The binder covered a largely basic surface of an AAA+ ATPase domain-containing protein from Chloroflexota, where strands and their neighbouring loops presented arginines and lysines among glycines and a few polar and hydrophobic side chains.

The target sequence was: MKRALLLTGRPGAGKTALIKEVLARTEVRGGGFYTEEIRTGGIRQGFRIVTLDGKEAVLAHVGISSPYQVSKYHVDTDALDRVGVSALLKALKENDLIVVDEIGKMELLSPRFKQVVTQTINSGKKVLGTVMTNPHPFADEIKRHPEVEVLLVTRENRTDVLNRVLNWLTPNQTNT

The starting design, a minibinder of 70 residues, was: GRPMTFNDKLMFEDLTNEIEEGVEDLEPEEVLEKQFAELRDFLSKKGLDMNLFYAVEAKYRKLYEAKKAQ

Backbone model:
């Protein structure tokens, strides 16, 4: 059984919502973080990091200042390191399930995030996360890792993927 | 229109994906009009090819009306 399940798919396929639904339906306590959109009047303005223990920080926003720009957003890699990377490091010490959403274009601007993602995948702990669909040298190496299974999420298969993840979390005799 | 930079392509893709999401979720028409306006303003202000906007608009207005009829 692969130790890391990474969801991929186009924006709007519901990958983060699927992770949140899994977390709501399981008794396994996870650590790490997921990302949420910041919207005003239906228009996406940015993204925030939300740790599983309740901390938040702005990852990217149209209105912040930083040397990194992806699309219309400026990316705050210091916030990612301070809050997101810290949550992953804490989960490596304290949790059996680690959530990382997303191994994506913005997050991969941080060398520290890359290092901790590699450590997380190599830890032997269960990892549930998301990874960018488009080619990227680092993301492609993660997708090919022996302990990683990549699952494509679409609006049509979301229920099937949800059940796959829930079964993967359940301690049972299908663990081969 | 001038050629798109790499980030212009990312922004075009991002704004188009937001429109697609709004159509799939059947957002209120007011929200969709704002999403179309953001794409139009981006292309116009950057001096990019406005035929890109008209193609996206025609496609997603047709899809939105079809999804409303279901």
């Amino acid at each position: 059984m692969k130790r890391a399940l990474l969801l991929t798919g186009r924006p709007g396929a519901g990958k983060t919502a699927l992770i949140k639904e899994v977390l709501a339906r399981t008794e396994v306590r996870g650590g790490g973080f997921y990302t949420e959109e910041i919207r005003t009047g239906g228009i996406r303005q940015g993204f925030r990091i939300v740790t599983l223990d309740g901390k938040e920080a702005v990852l990217a926003h149209v209105g912040i200042s930083s040397p990194y720009q992806v699309s219309k957003y400026h990316v705050d890699t210091d916030a990612l390191d301070r809050v997101g990377v810290s949550a992953l490091l804490k989960a490596l010490k304290e949790n059996d399930l680690i959530v990382v959403d997303e191994i994506g274009k913005m997050e991969l601007l941080s060398p520290r995030f890359k290092q901790v993602v590699t450590q997380t995948i190599n830890s032997g702990k269960k990892v549930l996360g998301t990874v960018m669909t488009n080619p990227h040298p680092f993301a492609d190496e993660i997708k090919r890792h022996p302990e990683v299974e990549v699952l494509l999420v679409t609006r049509e298969n979301r229920t099937d993927v949800l059940n796959r993840v829930l079964n993967w979390l359940t301690p049972n005799q299908t663990n081969t | 229109g001038r050629p798109m930079t790499f980030n212009d392509k990312l922004m075009f893709e991002d704004l188009t994906n937001e429109i697609e999401e709004g159509v799939e979720d059947l957002e209120p028409e007011e929200v969709l009009e704002k999403q179309f306006a953001e794409l139009r303003d981006f292309l116009s202000k950057k001096g990019l090819d406005m035929n890109l906007f008209y193609a996206v608009e025609a496609k997603y207005r047709k899809l939105y009306e079809a999804k409303k009829a279901q």

Helix 1 of the binder laid a row of acidic side chains against target R10, R39, R44 and R155, while helix 2 met target G42, I43 and K72. Every structure and every effect on binding described here was computed rather than measured.

The first step was L10M, and once it was made the predicted interaction with the target was undermined. The leucine, on helix 1, had rested against target K105; methionine kept that contact and also reached target V70. The contacts did not explain the decline, although a more flexible side chain may have cost more to hold in place.

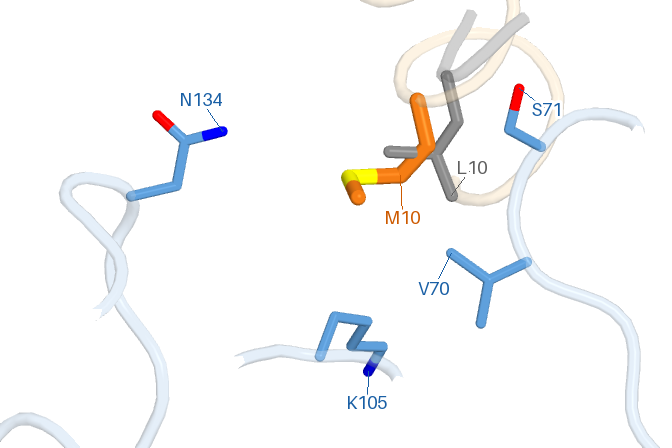
L10M beside target V70, S71, K105 and N134, with the old side chain in gray, the new one in orange and target residues in blue. Each close-up shows one of several predicted models, with close polar atoms joined by dashes; the text goes by what most predictions agree on, which may be fewer bonds.

For the D14L variant, modelled binding deteriorated sharply. D14, on helix 1, had formed a salt bridge with target R44 and hydrogen bonds with target S71 and Y73. Leucine could supply neither kind of bond, which plausibly explained why the variant could not be placed reliably.

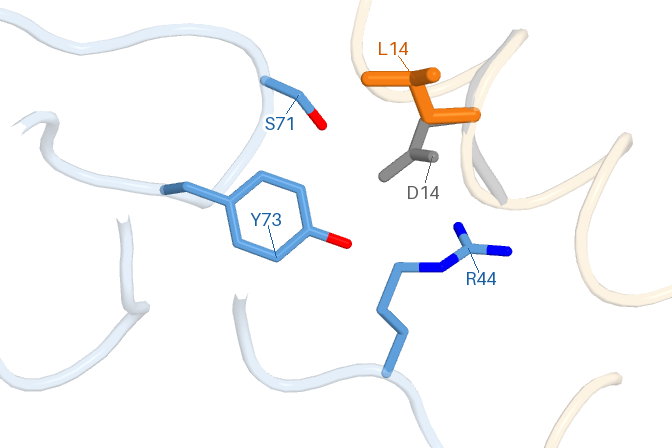
D14L laid onto the earlier pose, with target R44, S71 and Y73.

Predicted affinity for the D25Y variant went down. The helix 1 aspartate had paired with target R155, whereas tyrosine made a hydrogen bond to the backbone of target G12. That neutral bond apparently did not repay the loss of the salt bridge.

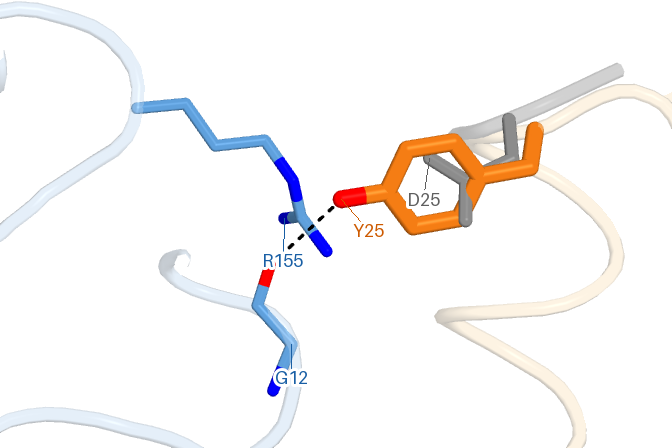
D25Y with target G12 and R155.

With E21A+E38D, the computed interaction was severely weakened. E21, on helix 1, had lain against target P11 and G12 and bridged target R39 and R44, despite the nearby like charge of target E37. E38, on helix 2, had packed and paired with target K72. Removing one carboxylate and shortening the reach of the other left no dependable binding mode, and the two effects could not be separated.

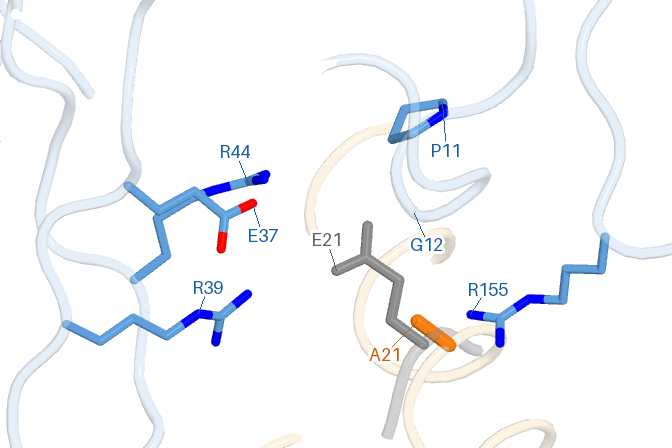
E21A among target P11, G12, E37, R39, R44 and R155.

For D14N, binding was predicted to deteriorate greatly. Asparagine retained the size of aspartate and could in principle still hydrogen-bond to target S71 and Y73, yet the binder's placement again became uncertain. Together with D14L, this suggested that the negative charge facing target R44 was important.

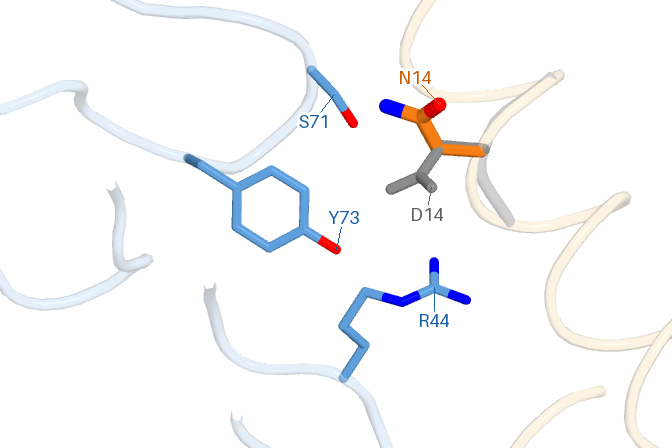
D14N superimposed on the earlier pose, beside target R44, S71 and Y73.

Predicted affinity for E20S+K34F fell steeply. E20, on helix 1, had formed a salt bridge with target R10, and K34, on helix 2, had leaned on target I43. Both charges were removed and no trustworthy arrangement emerged, so either mutation might have been responsible.

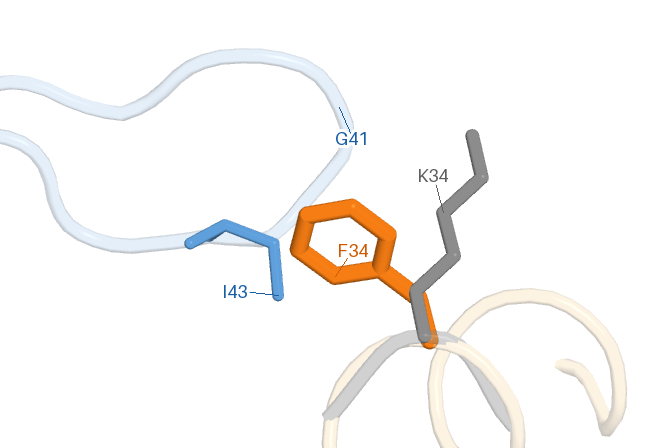
K34F laid onto the earlier pose, with target G41 and I43.

Once N7H was made, the modelled interaction was badly undermined. The asparagine, early in helix 1, had hydrogen-bonded to the backbone of target S71, while histidine held no consistent contact. Its bulkier ring probably could not reproduce the geometry of that bond.

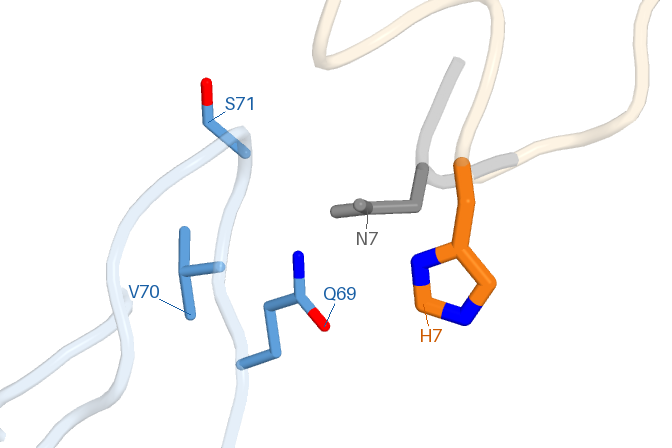
N7H near target Q69, V70 and S71.

For E18D+Q35K, predicted binding improved, and this variant replaced the starting design as the current lead. On helix 1, E18 had paired with target R39 and hydrogen-bonded to the backbone of target R44; the shorter aspartate formed salt bridges with both arginines. On helix 2, K35 kept the glutamine's packing against target I43, but lost its hydrogen bond to the backbone of target G42 and brought a positive charge near target R39. The added salt bridge offered a plausible explanation, but neither mutation was tested alone.

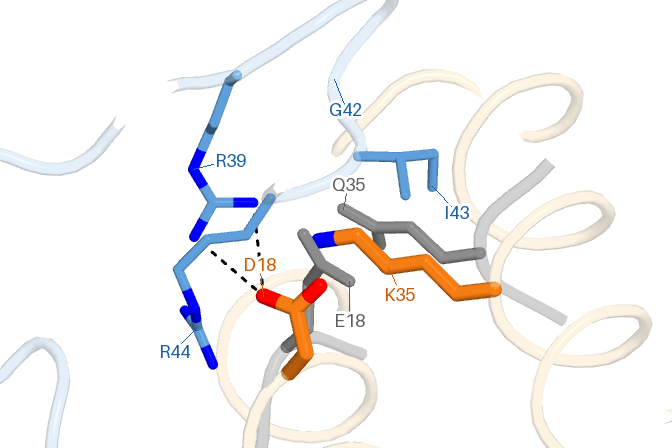
E18D+Q35K with target R39, G42, I43 and R44.

Predicted affinity went up when K34R was added, and the mutation was carried forward. Arginine lay against target I43 as lysine had, and gained a hydrogen bond to the backbone of target G41. Its longer side chain and guanidinium group presumably let it reach that loop without giving up the packing.

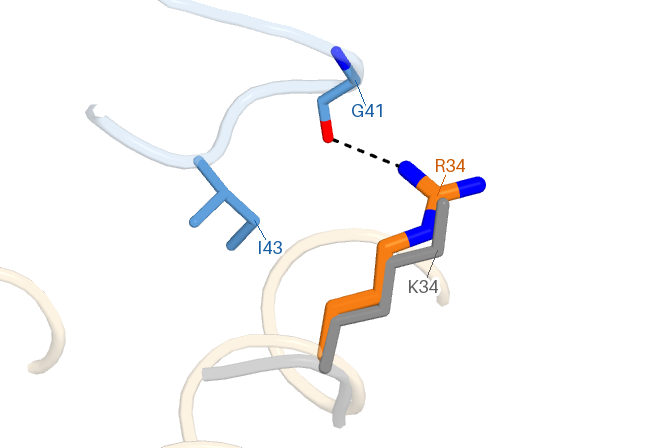
K34R beside target G41 and I43.

Introducing E20R into the current lead weakened the computed interaction. The salt bridge with target R10 gave way to contact between like charges, and binder V31 lost touch with target G42. The new arginine packed against target R10 and hydrogen-bonded to the backbone of target P11, but this seemed too little to offset the charge reversal.

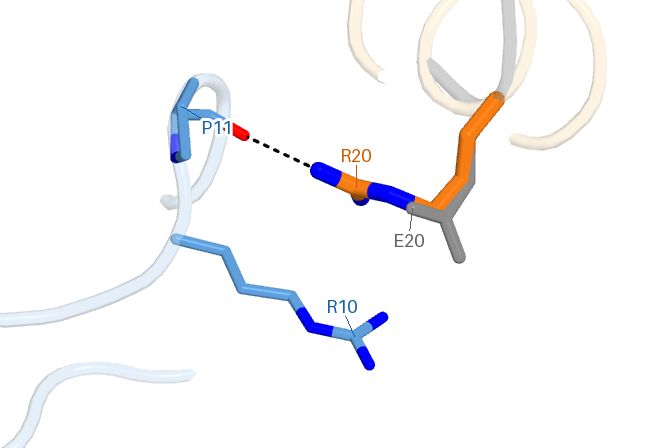
E20R with target R10 and P11.

For N7M+R34M, modelled binding deteriorated markedly. N7 and R34 had hydrogen-bonded to the target backbone at S71 and G41, respectively, and methionine side chains could donate no such bonds. The binder adopted a different pose, with M7 against target R158, T159 and L162 and M34 lacking any stable partner. The two polar residues may together have helped to fix the original placement.

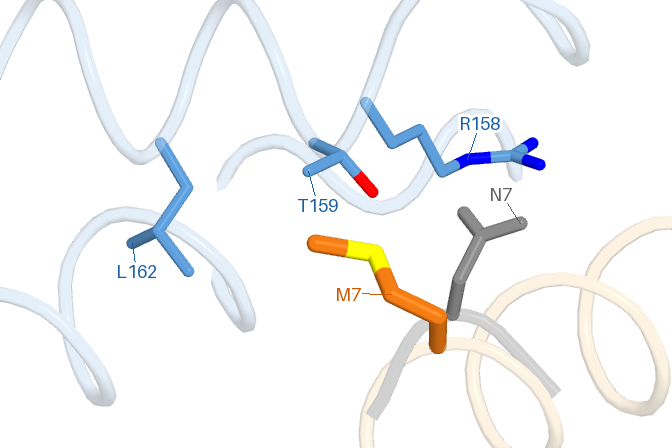
N7M with target R158, T159 and L162, the old binder laid onto the new pose.

Predicted affinity for E13R+E38Q dropped far below that of the current lead. E13, on helix 1, had hydrogen-bonded to target N134, which arginine only grazed. Q38 made a hydrogen bond to target K72 in place of the glutamate's salt bridge and packing. Both mutations made the binder less negative against a basic surface, a likely cost that could not be divided between them.

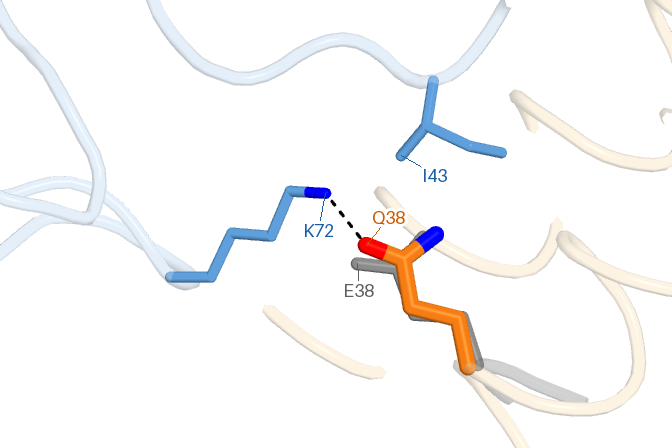
E38Q beside target I43 and K72.

Once L15F+K35I was made, the predicted interaction was greatly weakened. L15, on helix 1, had only brushed target K72, and K35 had rested on target I43. Although isoleucine removed the like charge near target R39, the variant had no well-defined position on the target. The contacts did not account for this; a bulky ring or a β-branched side chain might have disturbed the helices.

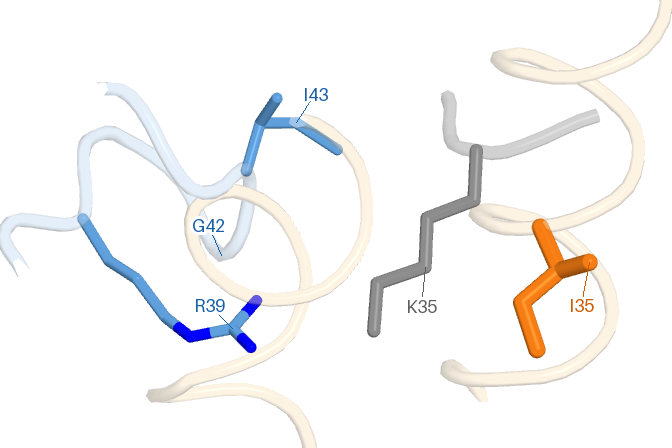
K35I overlaid on the earlier pose, with target R39, G42 and I43.

For M11W, binding was predicted to improve, and the variant became the current lead. Tryptophan, on helix 1, packed against target S71 and K72, just as methionine had. With the partners unchanged, the gain could only be inferred to come from the broad, rigid indole covering that loop more fully.

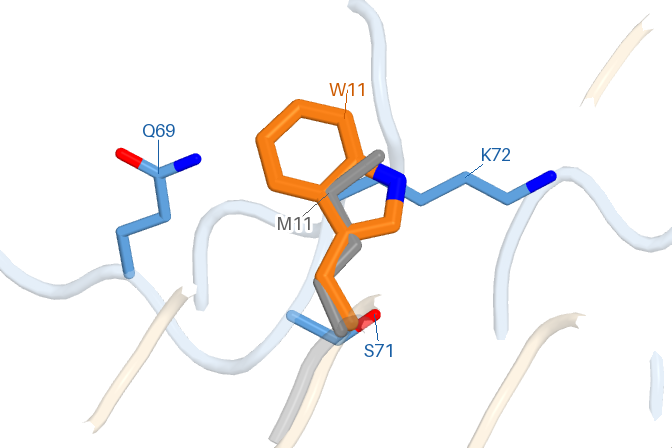
M11W with target Q69, S71 and K72.

Predicted affinity for L10E+D14W went down sharply. The step put a charge where leucine had packed against target K105, and a large ring where aspartate had bonded to target R44, S71 and Y73. No reliable complex was obtained. The loss of D14 could have sufficed, given the earlier mutations there, but L10E was not isolated.

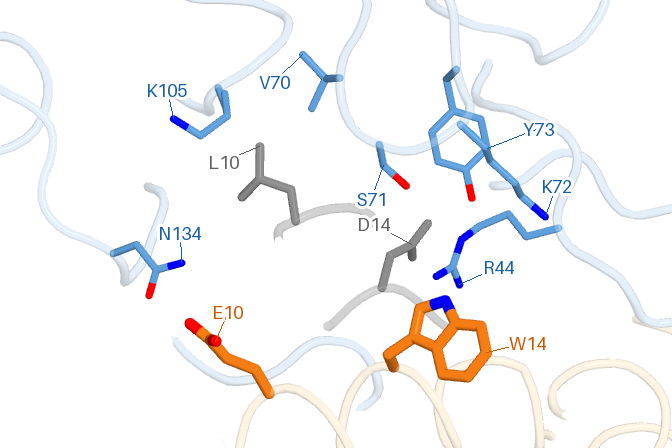
L10E+D14W laid onto the earlier pose, with target R44, V70, S71, K72, Y73, K105 and N134.

The best design therefore carried M11W+E18D+K34R+Q35K. Its predicted binding was far better than that of the starting design, and its interface was modelled with confidence.

Its sequence was: GRPMTFNDKLWFEDLTNDIEEGVEDLEPEEVLERKFAELRDFLSKKGLDMNLFYAVEAKYRKLYEAKKAQ

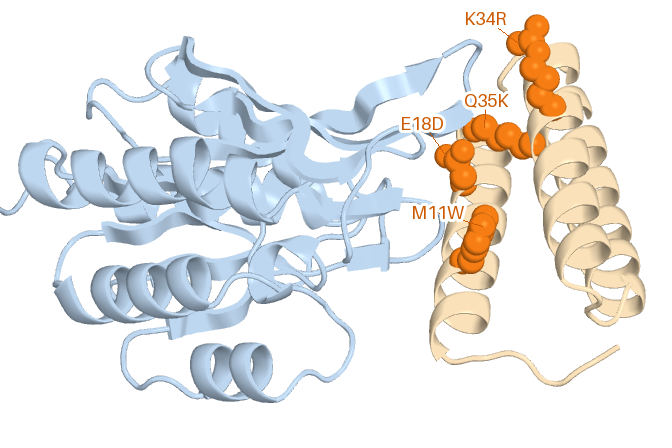
The final complex, with the target in pale blue, the binder in pale orange and the side chains that differed from the start as orange spheres.

Overall, the predictions favored an acidic helix 1 matched to the target's arginines: D14 against R44, D18 against R39 and R44, E20 against R10, E24 against R10 and R155, and D25 against R155. The evidence was strongest for D14, where even asparagine was very costly. Binder E21 and E38 completed the acidic set, at target G12 and K72, but were changed only in double mutants. The predictions also favored side chains able to hydrogen-bond to the target's loop backbones, namely asparagine at binder position 7 and arginine at 34, along with leucine at 10 and tryptophan at 11 for packing. They disfavored neutralizing or reversing the interface acids, replacing the backbone-bonding residues with hydrophobic ones, and giving up a salt bridge for a neutral contact.